# Side-chain replacements in a minibinder against ferredoxin

The target is ferredoxin from Ignavibacteriota.

Target sequence: MAVIITEDCISCNACEAECPNNAIYGAGETYNYGGEEKDTLNDEHTYIVPEKCTECVGFYDEPQCIAACPTEAIIQDENNQETQEELMAKKEKLDEIGR

Starting binder sequence: SSSSSRGATAAERRAVRRILRKILRILRKKFTPEQLRFVEVMADTMTPKGAEKLLELLKSPKADRVAKRLRPTLEILERLMARKRANGNG

Co-folded model of the target and the binder:
């Protein structure tokens, strides 16, 4: 997952509204994957679930959450890039199990 | 305290509201009363750390840029919260 939320995040969750995969959750919230509730991945600020983030592949040409952020806290991390094939595989999985 | 899930505690919500009052004083000079109502939507999703970060940014040289972006963000949040209330999902 090449999209990350940095410490400039104010935990407003506006980015959640723009995510086509329901991959974004509030600080300390449990998340849902395939109908199962999972422990939170971040207690300090809004977080993105890597298994649910396709970087918007299959929906848009670019990640939609970045533009929604009022403090520019969401950036692309070149150190965690995934191929388009990997991102499409995530989308196909989510299409099957739900998002 | 539970070891598995975390929503905001009552104490955390009180802390956030105290900080948001300071933020509203700053924003009153820049936002209309209607726009200020959107700040209360954020109170349900923010942490105390997030609220302090926003206050810090609004007092910094970035303040004008953040304030300009905050307006469309609040509109997005109002749609999100309305959607969640309609679905019975808080």
């Amino acid at each position: 997952m090449a999209v990350i939320i940095t410490e400039d995040c104010i935990s407003c969750n506006a980015c959640e509204a723009e995510c086509p995969n329901n991959a974004i959750y509030g600080a300390g919230e449990t998340y849902n994957y395939g109908g199962e509730e999972k422990d939170t991945l971040n207690d300090e600020h809004t977080y993105i679930v890597p298994e649910k983030c396709t970087e918007c592949v299959g929906f848009y040409d670019e990640p939609q959450c970045i533009a929604a952020c009022p403090t520019e806290a969401i950036i692309q991390d070149e150190n965690n890039q995934e191929t388009q094939e990997e991102l499409m595989a995530k989308k196909e999985k989510l299409d099957e199990i739900g998002r | 305290s539970s070891s598995s899930s975390r929503g905001a505690t009552a104490a955390e919500r009180r802390a956030v509201r105290r900080i948001l009052r300071k933020i509203l004083r700053i924003l009153r000079k820049k936002f209309t009363p209607e726009q200020l109502r959107f700040v209360e939507v954020m109170a349900d999703t923010m942490t105390p750390k997030g609220a302090e970060k926003l206050l810090e940014l609004l007092k910094s040289p970035k303040a004008d840029r953040v304030a300009k972006r905050l307006r469309p963000t609040l509109e997005i949040l109002e749609r999100l919260m309305a959607r969640k209330r309609a679905n019975g999902n808080g």

All structures and outcomes here are computed predictions, untested by experiment.

## S to A at position 4, L to E at position 70

Problem: In the starting binder, loop residue S4 grazes target T30, and L70 in helix 4 rests against target P70. How do these replacements fare?

Solution: The result is a large predicted loss. A4 brushes target T30 and E37, while E70 has no lasting contact. Putting a charge beside a nonpolar proline, on an acidic target, is the likely cost.

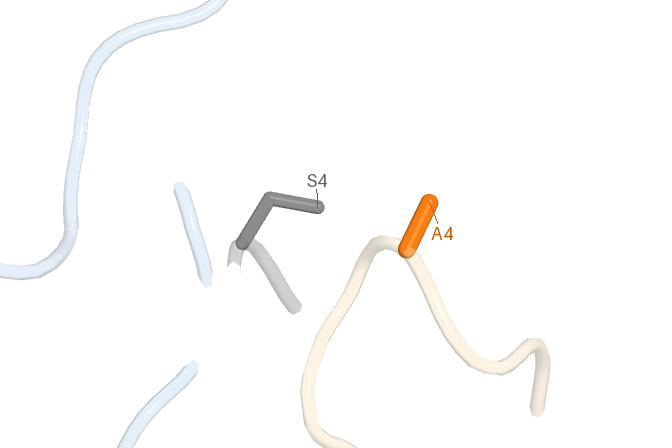
S to A at position 4, old side chain gray and new orange; target residues, otherwise blue, are too distant to appear. Dashes in these pictures mark polar contacts in a single prediction; the discussion ignores those that don't recur across predictions.

## R to K at position 6, A to K at position 86

Problem: Binder loop residue R6 only brushes target E29, and A86 in helix 4 has no stable contact. Do lysines here matter?

Solution: Predicted binding is essentially unchanged, so the starting design remains the current lead. K6 still grazes target E29 and K86 finds no partner, suggesting both positions are peripheral.

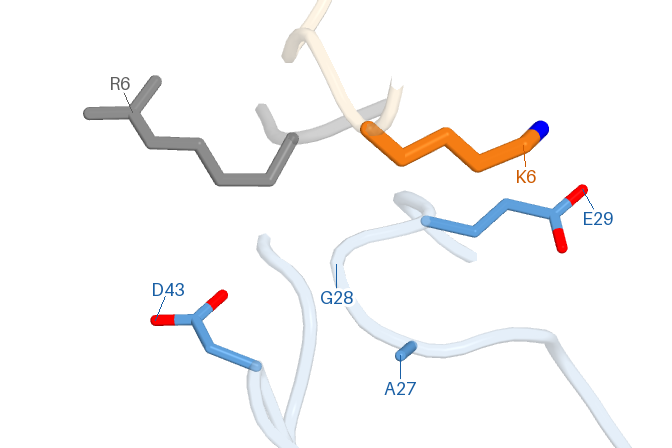
R to K at position 6, with target A27, G28, E29 and D43.

## R to S at position 6, T to M at position 45, L to N at position 80

Problem: Binder R6 grazes target E29, T45 in helix 2 hydrogen-bonds to the target's C12 backbone, and L80 in helix 4 lies against target E16 and A17. What follows from replacing them?

Solution: The variant is predicted to bind more weakly. S6 loses contact, M45 merely brushes target C12, and N80 keeps only target A17. The lost hydrogen bond and reduced packing may both contribute.

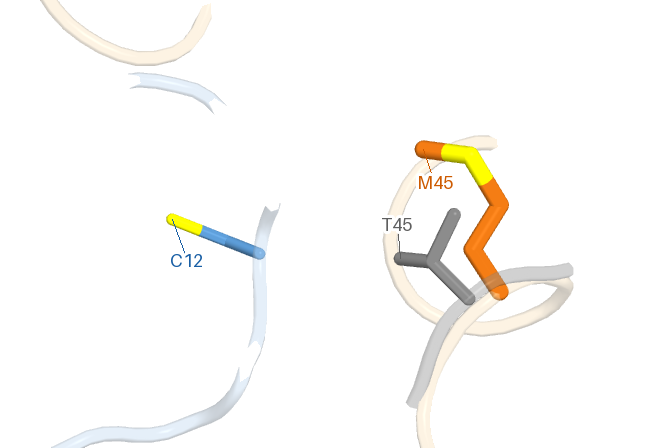
T to M at position 45, with target C12.

## S to G at position 2, L to V at position 77

Problem: Binder loop residue S2 has no stable contact, while L77 in helix 4 sits against target C12 and A14. What do smaller residues do?

Solution: They bring a large predicted gain, and this variant becomes the current lead. G2 stays free, and V77 keeps both contacts. Binder M46 and T73 now reach target C12, and binder K62 hydrogen-bonds to the target's T71 backbone, though some contacts with target A68, P70 and E72 go. Valine may let neighboring residues settle closer, but its effect is not isolated.

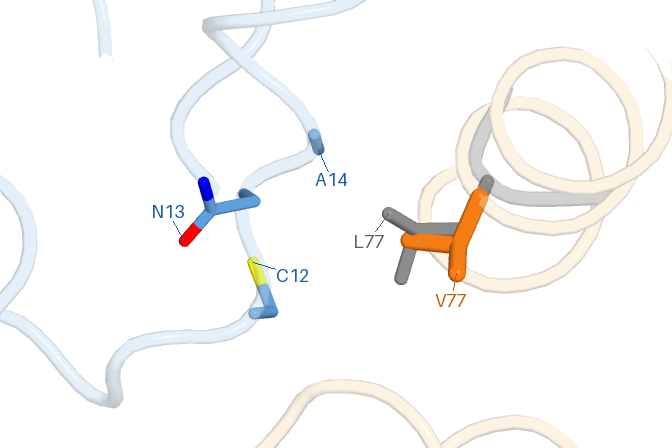
L to V at position 77, with target C12, N13 and A14.

## L to F at position 57, V to H at position 77

Problem: In the current lead, L57 in helix 3 touches target D8 and T71, and V77 touches target C12 and A14. How do two rings fare?

Solution: The modelled interaction gets weaker. F57 keeps the same partners, and H77 trades its packing for a hydrogen bond to the target's C12 backbone. Binder T45 loses its bond to that cysteine and binder M46 its packing there, which may explain the decline.

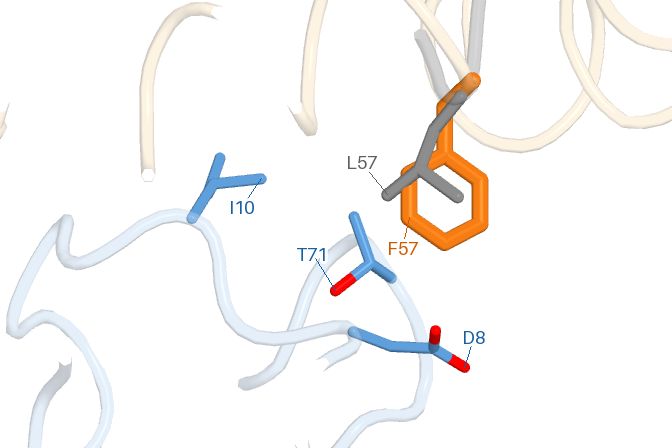
L to F at position 57, with target D8, I10 and T71.

## K to F at position 53, I to K at position 76

Problem: Binder K53 in helix 3 hydrogen-bonds to the target's E7 backbone and lies along target D8 and I10. Binder I76 in helix 4 touches target A14. What is the effect?

Solution: The pair is expected to hurt. F53 retains the packing but not the hydrogen bond, and K76 touches target A14, E18 and A68. Binder K62 also loses its links to target D8 and T71, so lost polar contacts may outweigh the new ones.

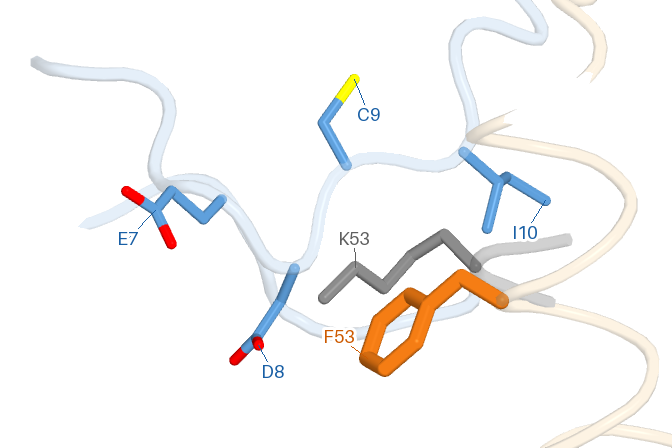
K to F at position 53, with target E7, D8, C9 and I10.

## K to H at position 49, K to R at position 53

Problem: In binder helix 3, K49 forms a salt bridge with target E44, and K53 engages target E7, D8 and I10. What happens when both change?

Solution: This is predicted to impair binding. H49 contacts target E7, E44 and H45 without the salt bridge, while R53 forms one with target D8. Binder T45 and M46 lose interactions with target C12, possibly costing more than the new contacts repay.

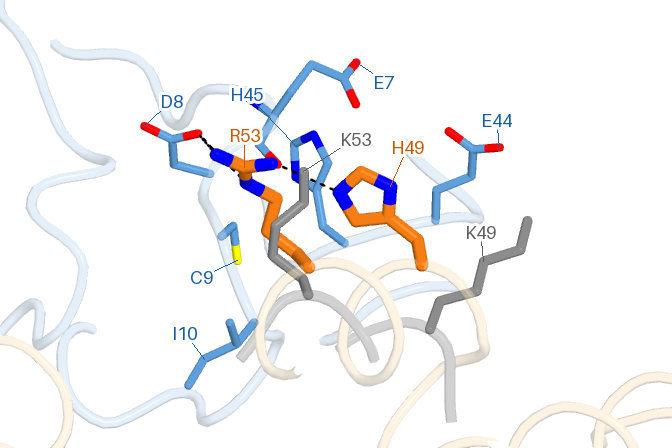
K to H at position 49 and K to R at position 53, with target E7, D8, I10, E44 and H45.

## T to S at position 45, L to F at position 57

Problem: Binder T45 both touches and hydrogen-bonds to target C12, and L57 meets target D8 and T71. How does this variant compare?

Solution: It is predicted to bind far more weakly. The binder shifts, S45 only grazes target S11, and F57 keeps just target T71. A loosened hold on target C12 and D8 is a plausible cause.

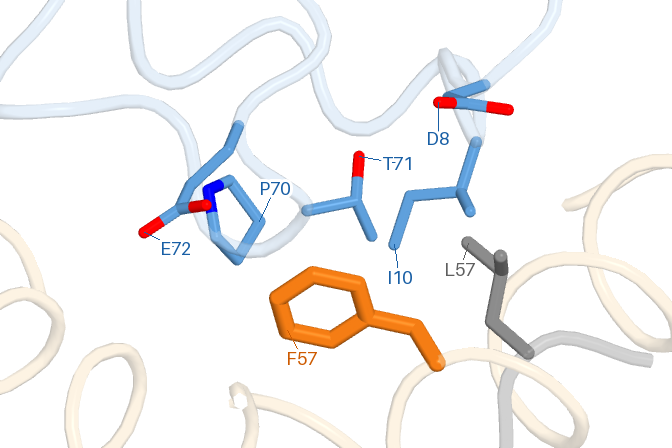
L to F at position 57, with target D8, I10, P70, T71 and E72.

## S to R at position 5, V to L at position 77

Problem: Binder loop residue S5 skims target G28, and V77 rests on target C12 and A14. What do longer side chains bring?

Solution: They bring a predicted loss. R5 reaches target E29, but L77 keeps only target A14. Binder M46 leaves target C12 and binder K62 loses its bond to target T71. Both contacts arrived with valine, suggesting it fits better than leucine.

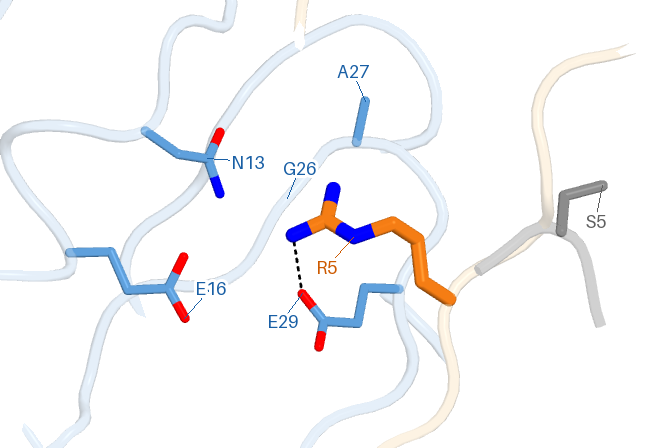
S to R at position 5, with target N13, E16, G26, A27 and E29.

## K to A at position 53, R to G at position 65

Problem: Binder K53 engages target E7, D8 and I10, and R65 in helix 4 forms a salt bridge with target E72. What does trimming both do?

Solution: The modelled interaction weakens. A53 only skims the target, and G65 has no lasting contact. Removing positive charges from beside acidic residues probably contributes, and glycine may also loosen the helix.

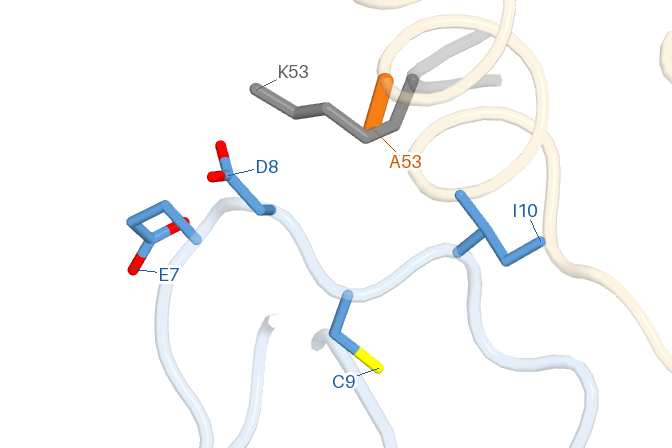
K to A at position 53, with target E7, D8, C9 and I10.

## V to L at position 66, V to F at position 77, R to I at position 83

Problem: In binder helix 4, V66 touches target T71, V77 touches target C12 and A14, and R83 touches and hydrogen-bonds to target A17. What is the outcome?

Solution: The replacements are expected to hurt greatly. L66 adds target P70, but F77 hardly meets its partners and I83 disengages. Phenylalanine may fit poorly beside target C12, and isoleucine cannot supply arginine's hydrogen bond.

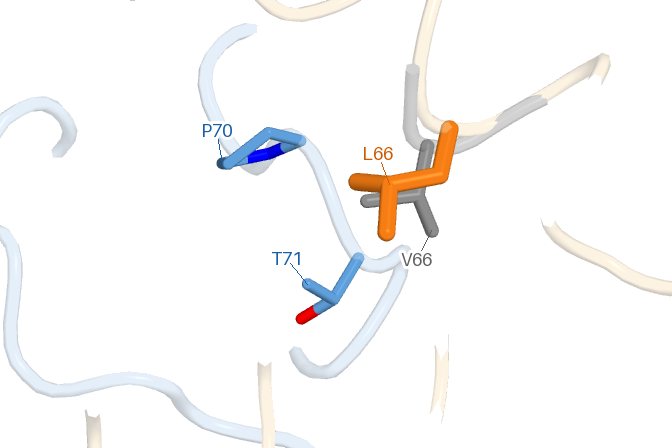
V to L at position 66, with target P70 and T71.

## T to S at position 45, R to K at position 65, V to W at position 77

Problem: Binder T45 bonds to target C12, R65 pairs with target E72, and V77 meets target C12 and A14. How does this combination fare?

Solution: A large loss is predicted. K65 preserves the salt bridge, S45 grazes target S11 and C12, and W77 touches target A14 and hydrogen-bonds to the target's C12 backbone. Binder M46 leaves that cysteine, perhaps because tryptophan crowds the site.

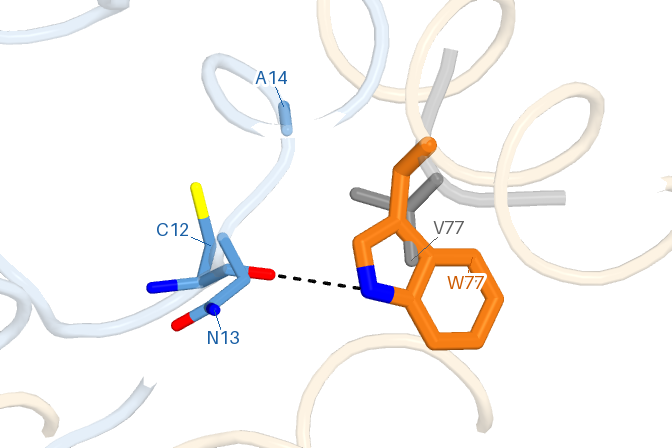
V to W at position 77, with target C12, N13 and A14.

## L to P at position 80, R to P at position 83

Problem: Binder L80 covers target N13, E16 and A17, and R83 bonds to the target's A17 backbone. What do prolines do here?

Solution: The modelled interaction gets much weaker. Neither proline holds a contact. Proline lacks the backbone hydrogen that helices rely on, so the pair probably distorts helix 4.

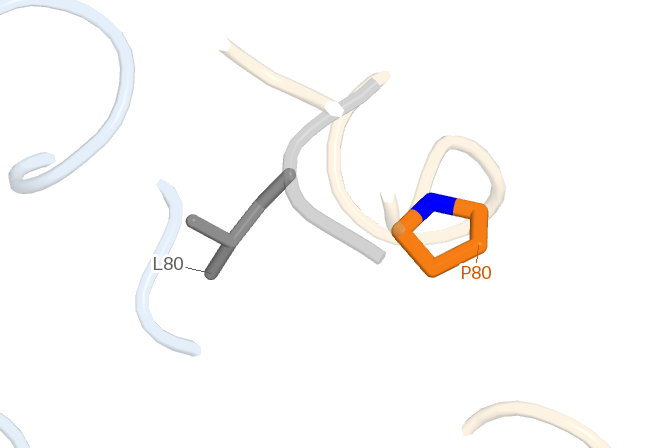
L to P at position 80, with no target residue near enough to draw.

## T to S at position 45, V to H at position 77

Problem: Binder T45 hydrogen-bonds to target C12, and V77 lies against target C12 and A14. What happens when these replacements are paired?

Solution: The variant is predicted to bind more tightly and becomes the current lead. S45 only brushes target S11 and C12, while H77 hydrogen-bonds to the target's C12 backbone. Binder K53 gains a salt bridge with target D8, and binder R69 and L70 regain target E72 and P70. Unlike in the earlier histidine variant, binder M46 stays on target C12, so histidine's value seems to depend on its surroundings.

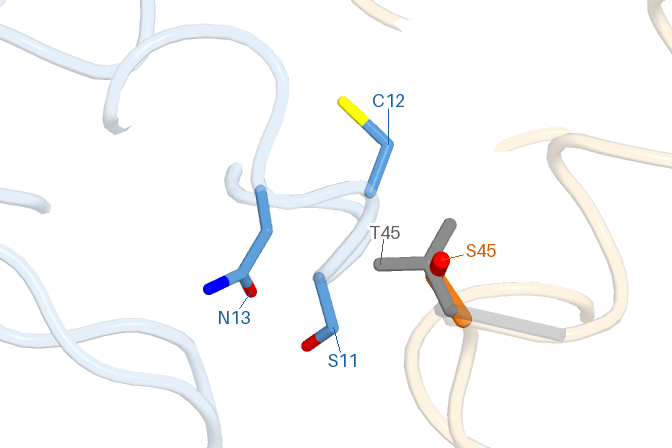
T to S at position 45, with target S11, C12 and N13.

## G to S at position 7, L to F at position 57

Problem: In the current lead, loop residue G7 has no stable contact, and L57 touches target T71. What do these replacements do?

Solution: They are predicted to impair binding severely. S7 stays free and F57 adds target D8, but binder K53 loses its salt bridge there and binder M46 leaves target C12. The ring may disturb its neighbors in this setting.

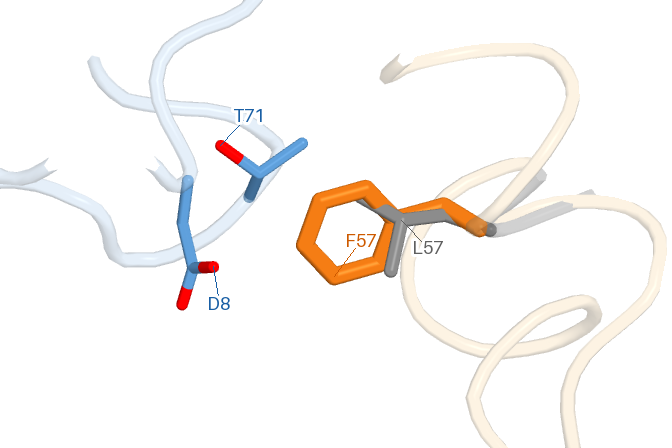
L to F at position 57, with target D8 and T71.

## F to K at position 38, S to T at position 45, L to F at position 57

Problem: Binder F38 in helix 2 has no lasting contact, S45 skims target S11 and C12, and L57 touches target T71. How does this trio compare?

Solution: It gives a predicted gain and becomes the current lead. K38 finds no partner, T45 settles against target C12 and N13, and F57 meets target D8 and T71. Threonine's extra methyl group and lysine's positive charge may suit this target, but the contacts do not fully explain why F57 is now tolerated.

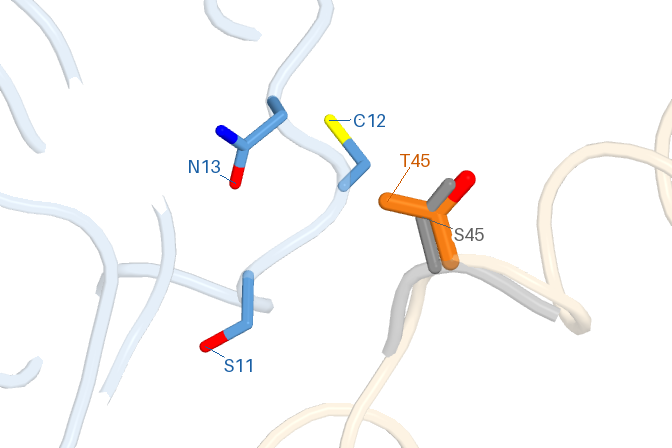
S to T at position 45, with target S11, C12 and N13.

## G to S at position 2, T to D at position 45

Problem: Binder G2 has no stable contact, and T45 rests on target C12 and N13. What changes?

Solution: Predicted binding stays about level, and the current lead is kept. S2 remains free, D45 grazes target S11, C12 and N13, and binder M46 leaves target C12. The contacts do not explain why this costs so little.

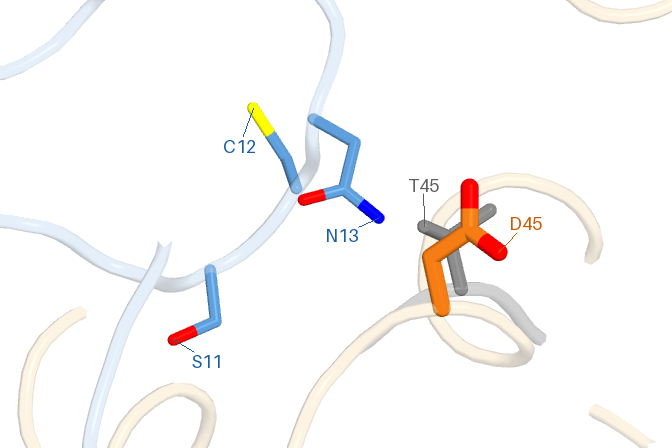
T to D at position 45, with target S11, C12 and N13.

## The final design and what the target wants

The best design carries G2, K38, F57 and H77, with T45 restored. It has a confidently modelled interface and is predicted to bind far more tightly than the start.

Final sequence: SGSSSRGATAAERRAVRRILRKILRILRKKFTPEQLRKVEVMADTMTPKGAEKLLEFLKSPKADRVAKRLRPTLEIHERLMARKRANGNG

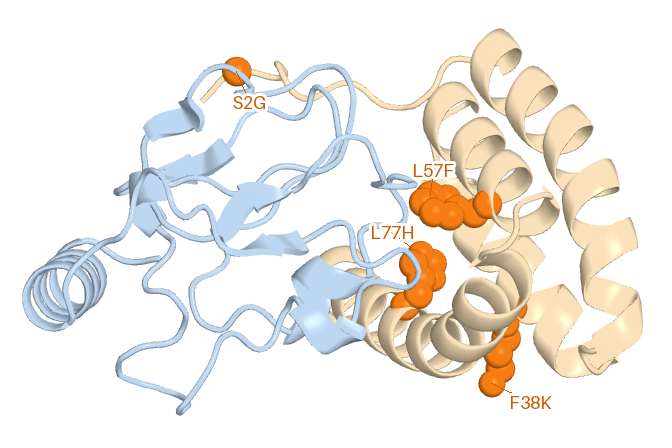
The final complex, target pale blue and binder pale orange, with side chains that differ from the start as orange spheres.

The predictions favor largely nonpolar packing: binder M42, T45, M46 and L54 around target I10 and C12, binder V66, L70 and T73 around target P70 and T71, and binder I76 and L80 around target A14 and A17. They also favor positive side chains facing the target's acids, with binder K49, K53, R65, R79 and K84 beside target E44, D8, E72, E18 and E16, respectively. Several of these positions are never varied, and no variant changes just one residue.

At binder position 77, the predictions favor valine or, in the right setting, histidine, although H77 holds no steady contact in the final model. Position 45 accepts threonine, serine or aspartate depending on context, and phenylalanine at 57 is part of a gain only alongside K38, T45 and H77. The predictions argue against phenylalanine or tryptophan at 77, an acid at 70, prolines in helix 4, and stripping positive charge from positions 49, 53 and 65.